# Editing a minibinder against a DUF2262 protein

The target is a DUF2262 domain-containing protein from Salinivirgaceae, and this sequence may be just one domain of it: MRFFETSKKEKSILDLFTYDLTTFFYGEYEEVESHDTEAMFMIVYERNLPWEEMGFLDKVQFRVFFDKNNFTGSNPINVRLLCTKSEVTPDNIEKLFESIVELYGSDDTGMGLWTDEDNIAYDNKTLERRWSIQEGESFITVYFNENGFELNILFLNNIIKHTGKYLNIKS

Its site spans β-strands and loops, mixing hydrophobic side chains with charged ones. A helical minibinder of 74 residues meets it, mainly through its first helix.

Starting binder: MMTREEILKKIRDLLLTIKIALERIDVLFDPLEYKIPEMKRVHKVFFEYYDEVIEVVERLVEIVEEMIEEEERR

Computed backbone of the complex, before any changes:
């Protein structure tokens, strides 16, 4: 096993769905937006993704929200995967569904892999699929609508573990 | 006795707080709809107006930031 290759290897979308986010916070991203107000804090980290398997996704954003008036409440991390280089095609989304279904099975409505109904939804700009994971501790949502393609991963669990030092919640 | 600059910065703080809150609510529809499926109806209305509301808030922040810069230049 070439340990050095692990540090050079491209990450896949599967790594983001199940991966400890620590690698993405330390030394591998750029802070592209932050707002620190009396009531709330928000920060967005971004990096490029040179993924060969899912080459249409070229950037990831980690969008972190914190409500300063609710220190014990949920402070979500929204991971947004972007396609900035090209139009997203049905084939792109079908391959994305294959990866998600392999990990988690059917979506929340009981639908699995890409079907003719998804083709109709794509054409009508009404495509929406959601996977609720670990009883609603995280979510994967795929949209294709009037605003275009959107792939979001939301983590409600462990946000303080990964972002606590930036938010100073448990100092 | 707030200065003119301090008032402008407070307004910016409030406007940015509104923006952050809207963005946070937008992502929280996933767990809300998981717990309360009827929230999908609220989400559809929110989606319909979200871009317009964000645009207005961002425009207001830009104007206030220009006013702050003018104040700092004296």
């Amino acid at each position: 096993m070439r340990f050095f290759e692990t540090s050079k290897k491209e990450k896949s979308i599967l790594d983001l769905f199940t991966y400890d986010l620590t690698t993405f916070f330390y030394g591998e991203y750029e802070e592209v937006e932050s707002h620190d107000t009396e009531a709330m804090f928000m920060i967005v980290y971004e990096r490029n993704l040179p993924w060969e398997e899912m080459g249409f996704l070229d950037k990831v954003q980690f969008r972190v929200f914190f409500d300063k008036n609710n220190f014990t409440g949920s402070n979500p991390i929204n991971v947004r995967l972007l396609c900035t280089k090209s139009e997203v095609t049905p084939d792109n989304i079908e391959k994305l569904f294959e990866s998600i279904v392999e990990l988690y099975g059917s979506d929340d409505t009981g639908m699995g892999l890409w079907t003719d109904e998804d083709n109709i939804a794509y054409d009508n700009k009404t495509l929406e699929r959601r996977w609720s994971i670990q009883e609603g501790e995280s979510f994967i949502t795929v949209y294709f609508n009037e605003n275009g393609f959107e792939l979001n991963i939301l983590f409600l669990n462990n946000i303080i573990k990964h972002t606590g030092k930036y938010l100073n919640i448990k100092s | 006795m707030m200065t003119r600059e301090e008032i402008l910065k407070k307004i910016r703080d409030l406007l940015l707080t509104i923006k952050i809150a809207l963005e946070r609510i937008d992502v929280l529809f996933d767990p809300l709809e998981y717990k309360i499926p009827e929230m999908k109806r609220v989400h559809k209305v929110f989606f319909e107006y979200y871009d317009e509301v964000i645009e207005v808030v961002e425009r207001l922040v830009e104007i206030v930031e220009e006013m702050i810069e003018e104040e700092e230049r004296r």

None of these binders has been made or assayed; all structures and outcomes are computed. Each trial edits the template, the best design so far.

## p.Thr17Ser + p.Ile20Phe

What is the predicted binding outcome of p.Thr17Ser + p.Ile20Phe? A large reduction. In the template's first helix, Thr17 hydrogen-bonds to target Thr37, and Ile20 nestles among target His35, Met40 and Met42. The variant cannot be placed reliably. Phenylalanine may crowd that patch, though serine could share the blame.

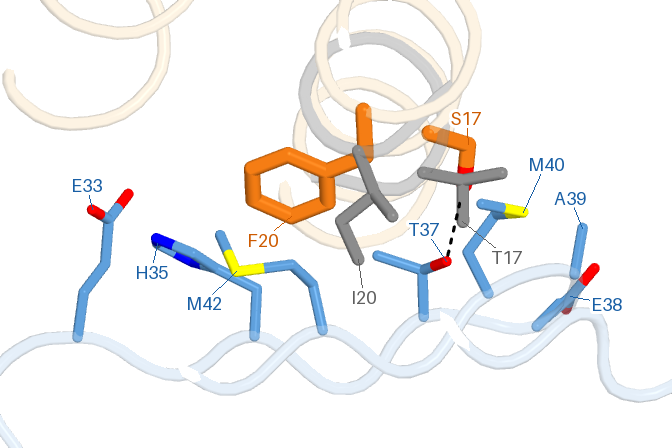
Binder p.Thr17Ser + p.Ile20Phe near target His35, Thr37, Met40 and Met42, with old side chains gray, new ones orange and target residues blue. Only one of the repeated predictions is pictured each time, with dashes for its possible hydrogen bonds; some don't hold up in repeat predictions, and the text doesn't count them.

## p.Lys19Arg + p.Ile20Ser

Does p.Lys19Arg + p.Ile20Ser compromise predicted binding? Yes, severely, leaving no dependable binding geometry. Arginine could in principle keep Lys19's salt bridge to target Glu33, so suspicion falls on serine, a small, polar substitute for hydrophobic Ile20.

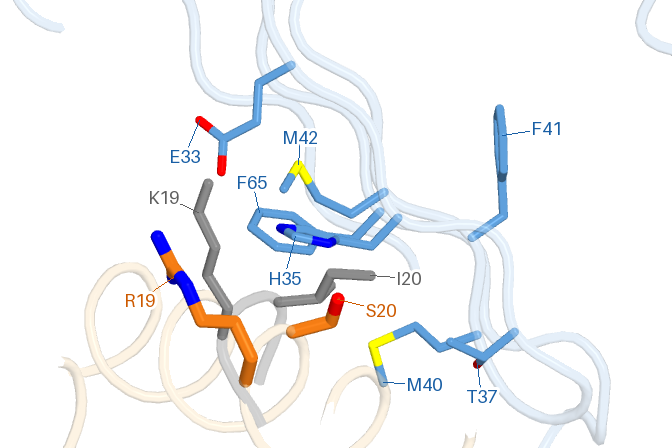
Binder p.Lys19Arg + p.Ile20Ser near target Glu33, His35, Met40 and Met42.

## p.Asp30Val + p.Lys40Tyr

After p.Asp30Val + p.Lys40Tyr, how well should the binder bind? Probably about as well as before. Val30 still touches target Arg130 and Phe139, but lacks aspartate's salt bridge to Arg130 and hydrogen bond to Thr141. On the binder's second helix, Tyr40 gives up the bridge to target Glu128. These polar links seem dispensable, but the template stays.

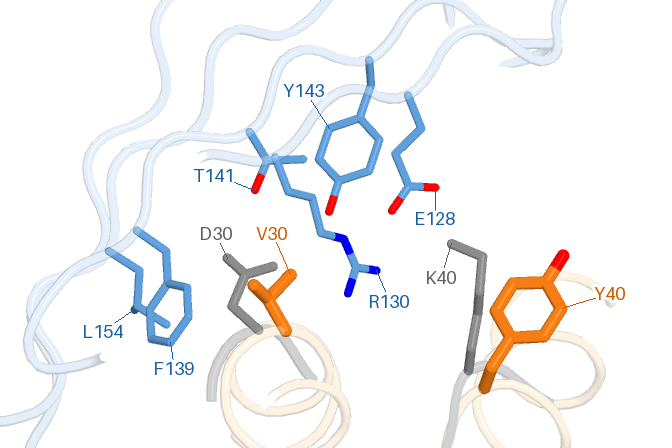
Binder p.Asp30Val + p.Lys40Tyr near target Glu128, Arg130, Phe139 and Thr141.

## p.Asp13Phe + p.Lys19Pro

What does p.Asp13Phe + p.Lys19Pro do to predicted binding? It reduces it greatly, and the binder's placement becomes uncertain. Template Asp13 touches target Thr37 and hydrogen-bonds to the backbone of Glu38. Phenylalanine's side chain cannot make that bond, while proline removes Lys19's charge and may distort the helix.

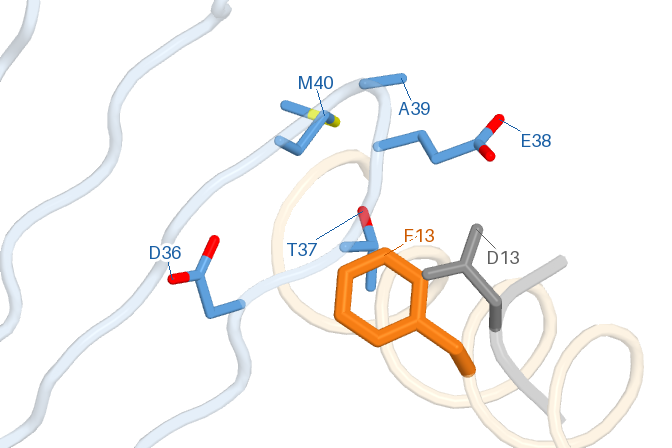
Binder p.Asp13Phe near target Thr37 and Glu38, with the variant superimposed on the earlier design's pose.

## p.Arg24Tyr + p.Asp30Pro

Is predicted binding compromised by p.Arg24Tyr + p.Asp30Pro? No, it is strengthened, and this becomes the template. Tyr24 keeps arginine's contacts with target Phe65 and the Ser74 backbone, reaches Met40 and Pro76, and hydrogen-bonds to Thr72. Pro30 rests against target Arg130 and Phe139, as valine did. Binder Glu23 also gains a bridge to target Arg63. An aromatic ring plausibly suits these hydrophobic neighbours, though neither edit is isolated.

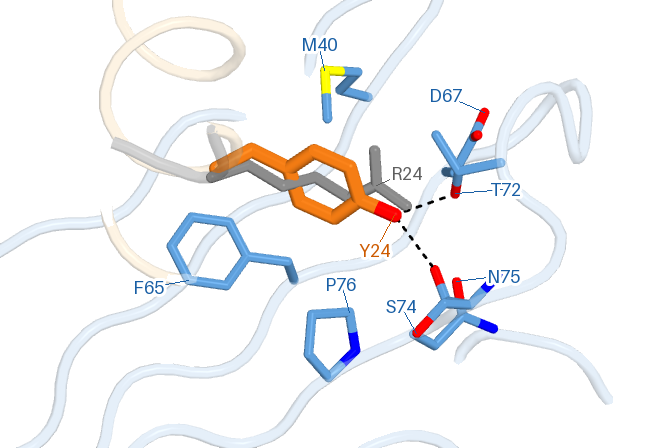
Binder p.Arg24Tyr near target Met40, Phe65, Thr72, Ser74 and Pro76.

## p.Pro30Asp + p.Tyr34Arg

How well should the binder hold after p.Pro30Asp + p.Tyr34Arg? Probably less well. Asp30 regains its polar links to target Arg130 and Thr141. Arg34 hydrogen-bonds to target Ser132 and still meets Phe139, but loses tyrosine's contact with loop residues Glu135 and Gly136. Covering that loop may matter more than adding polar bonds.

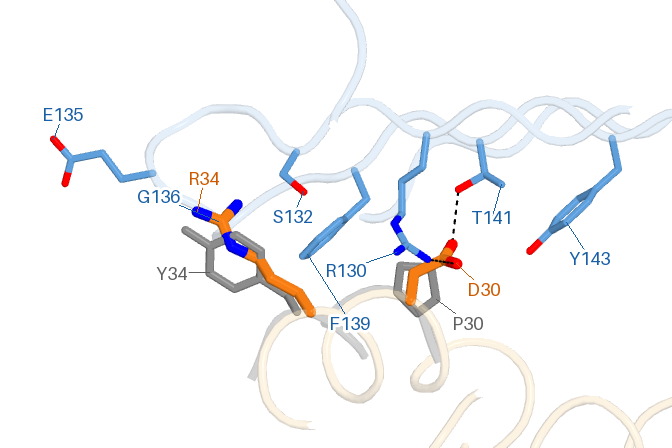
Binder p.Pro30Asp + p.Tyr34Arg near target Arg130, Ser132, Glu135, Gly136 and Phe139.

## p.Lys19Pro + p.Asp51Gln

What is the predicted effect of p.Lys19Pro + p.Asp51Gln on binding? A reduction. Pro19 loses the bridge to target Glu33, and binder Leu16 parts from target His35. Tyr24 also loses its hydrogen bonds to the target, suggesting a disturbed helix. Position 51, on the second helix, only grazes the target either way.

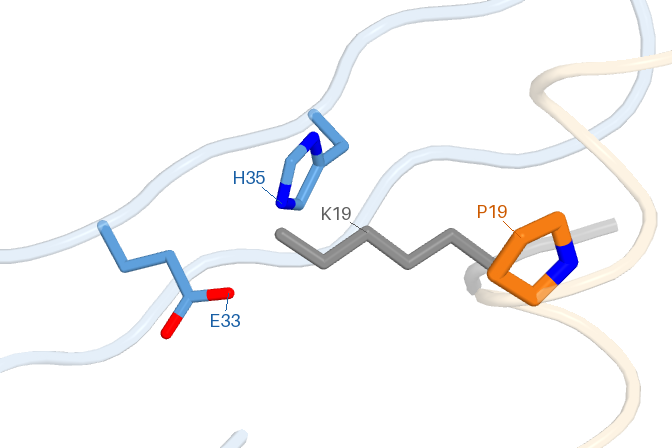
Binder p.Lys19Pro near target Glu33 and His35.

## p.Asp13Arg + p.Glu33Gln

Does p.Asp13Arg + p.Glu33Gln harm predicted binding? Yes, badly, and no trustworthy complex emerges. Arginine might seem a good partner for target Glu38, but it cannot accept a backbone hydrogen bond as aspartate can. Neutralizing binder Glu33 also removes a bridge to target Arg130. Either loss could matter.

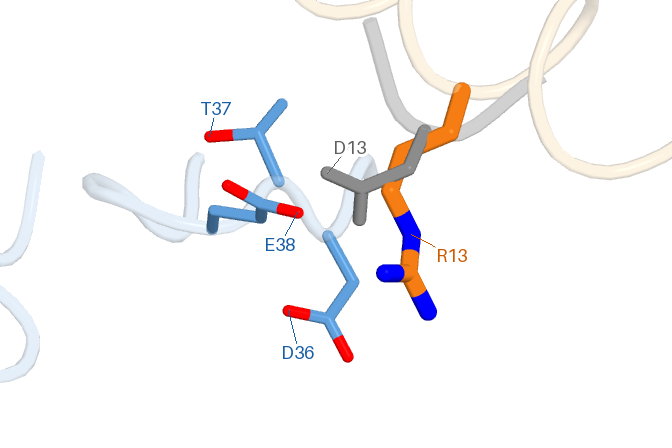
Binder p.Asp13Arg near target Asp36, Thr37 and Glu38.

## p.Lys10Arg + p.Val27Phe

After p.Lys10Arg + p.Val27Phe, how well should it bind? Probably far less well. Arg10 preserves the bridge to target Glu38. Val27 sits against target Phe65, Asn78 and Leu154, whereas Phe27 leaves Leu154 and reaches Arg63 and Arg80. The ring may be too bulky to lie close to these strands.

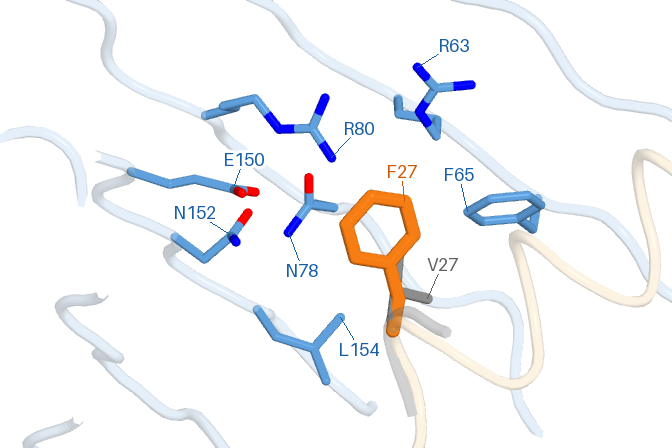
Binder p.Val27Phe near target Arg63, Phe65, Asn78, Arg80 and Leu154.

## p.Asp13Asn + p.Tyr34Phe

What is the expected binding outcome of p.Asp13Asn + p.Tyr34Phe? A reduction. Asn13 keeps the hydrogen bond to target Glu38's backbone but loses contact with Thr37. Phe34 touches the same target residues as tyrosine. Both changes are subtle, and the contacts do not clearly explain the decline.

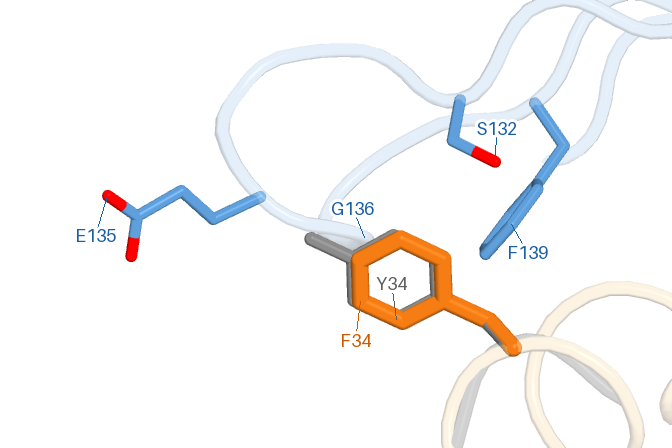
Binder p.Tyr34Phe near target Ser132, Glu135, Gly136 and Phe139.

## p.Leu16Phe + p.Lys19Tyr

Does p.Leu16Phe + p.Lys19Tyr compromise binding? No, it is predicted to remain intact, and the template stays. Phe16 meets target His35, as leucine does. Tyr19 trades the salt bridge for a hydrogen bond to target Glu33 and lies against His35 and Met42, which may offset the missing charge.

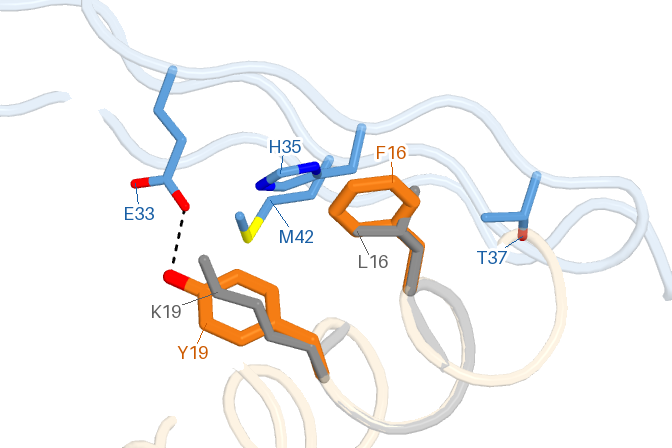
Binder p.Leu16Phe + p.Lys19Tyr near target Glu33, His35 and Met42.

## p.Leu16Phe + p.Phe29Leu

How well should the design bind with p.Leu16Phe + p.Phe29Leu? Probably less well. Phe16 again meets target His35, while Leu29 loses a faint contact with target Arg130. Binder Leu28 and Phe47 also part from target Pro76 and Asn145, respectively. Phe29 might support the binder's shape, but the cause is unclear.

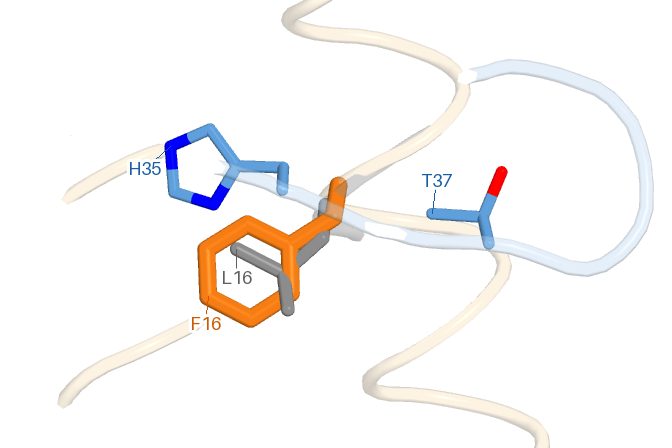
Binder p.Leu16Phe near target His35 and Thr37.

## p.Glu23Met + p.Pro31Ala

What does p.Glu23Met + p.Pro31Ala bring to predicted binding? An improvement, and a new template. Met23 sacrifices the bridge to target Arg63, but removes a negative charge near target Glu33 and touches Met42 as well as Phe65. Ala31 keeps target Phe139 and Leu156, while contact with Leu154 passes to binder Pro30. Less repulsion and a more hydrophobic fit may help, as may alanine's preference for helices.

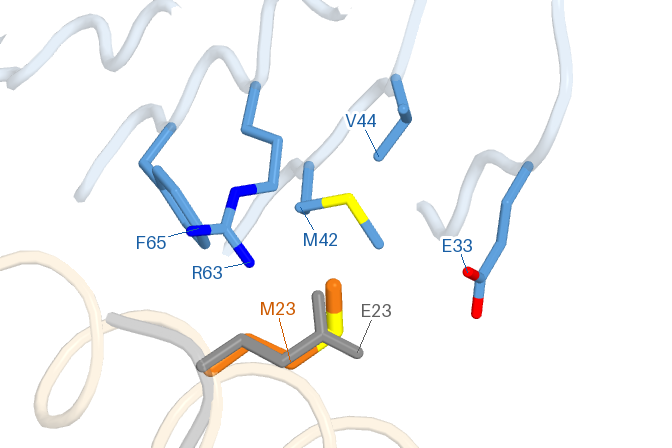
Binder p.Glu23Met near target Glu33, Met42, Arg63 and Phe65.

## p.Ile20Asn + p.Met23Ile

Does p.Ile20Asn + p.Met23Ile weaken predicted binding? Yes. Asn20 hydrogen-bonds to target His35's backbone and keeps Met40, but loses Met42 and Phe65. The shorter Ile23 also misses target Met42. A new hydrogen bond apparently cannot replace this hydrophobic cover.

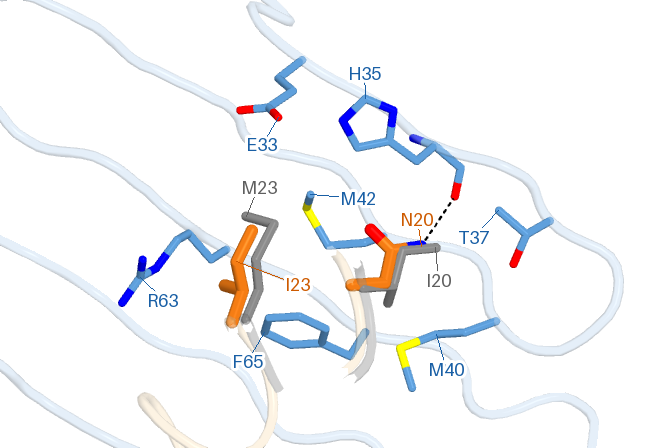
Binder p.Ile20Asn + p.Met23Ile near target His35, Met40, Met42 and Phe65.

## p.Asp26Glu + p.Leu28Phe

After p.Asp26Glu + p.Leu28Phe, how well should the binder hold? Probably about as well as before, so the template stays. Glu26 keeps aspartate's bridge to target Arg63. Phe28 extends beyond target Pro76 to Ser74 and Leu156, suggesting room for bulk here, without an evident reward.

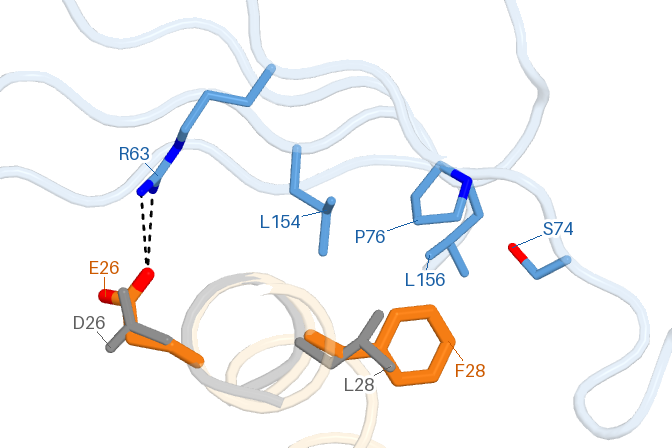
Binder p.Asp26Glu + p.Leu28Phe near target Arg63, Ser74, Pro76 and Leu156.

## p.Met23Lys + p.Phe47Ala

What is the predicted binding outcome of p.Met23Lys + p.Phe47Ala? No meaningful shift, and the template stays. Lys23's long chain keeps target Met42 and Phe65 while its tip bridges to Glu33. On the second helix, Ala47 abandons target Asn145 and Asn147. That contact may be minor, or the two edits may cancel.

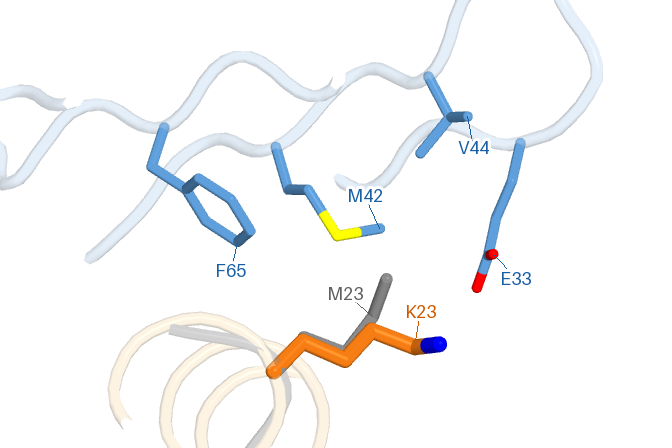
Binder p.Met23Lys near target Glu33, Met42 and Phe65.

## p.Val27Ala + p.Leu28Met

Does p.Val27Ala + p.Leu28Met compromise predicted binding? No, it strengthens it, and both edits are kept. Ala27 retains target Phe65 and Asn78, while flexible Met28 stretches from target Pro76 to Leu154 and Leu156. Phe28 also reached Leu156 without a gain, so the benefit may come from meeting Leu154, from a smaller residue at 27, or both.

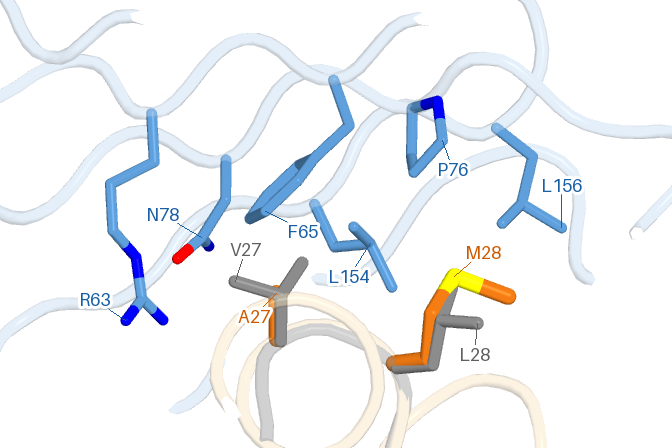
Binder p.Val27Ala + p.Leu28Met near target Phe65, Pro76, Asn78, Leu154 and Leu156.

## What this target wants

The best design carries p.Glu23Met + p.Arg24Tyr + p.Val27Ala + p.Leu28Met + p.Asp30Pro + p.Pro31Ala. Its interface is confidently modelled, and it is predicted to bind far better than the start.

Final binder: MMTREEILKKIRDLLLTIKIALMYIDAMFPALEYKIPEMKRVHKVFFEYYDEVIEVVERLVEIVEEMIEEEERR

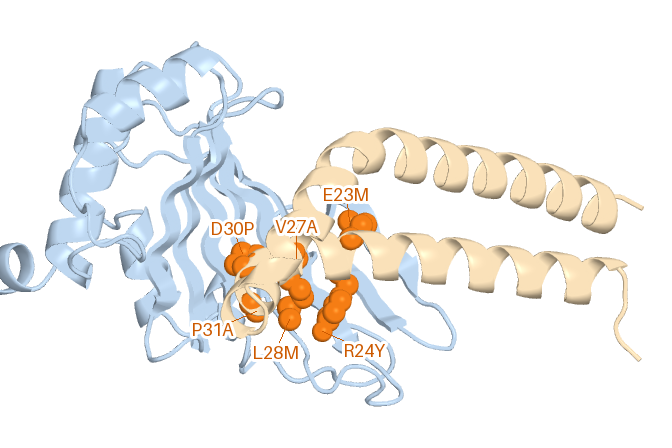
The final complex, with the target pale blue, the binder pale orange and side chains that differ from the start as orange spheres.

Because edits came in pairs, preferences at single positions are inferences. The predictions favor a largely hydrophobic face on the binder's first helix. Ile20 and a long side chain at 23 cover target Met42 and Phe65, and Tyr24 spans target Met40, Phe65, Thr72 and Pro76. Small Ala27, flexible Met28 and compact Pro30 and Ala31 continue that face toward target Leu154, Leu156 and Phe139.

Toward the ends, the predictions favor keeping Asp13 at target Glu38's backbone and Tyr34 over the target's Glu135 and Gly136 loop. Binder position 19 accepts lysine or tyrosine beside target Glu33, and second-helix contacts appear more negotiable. The predictions discourage proline at 19, polar or aromatic replacements at 20, a bulky ring at 27, and trading hydrophobic cover for an extra hydrogen bond.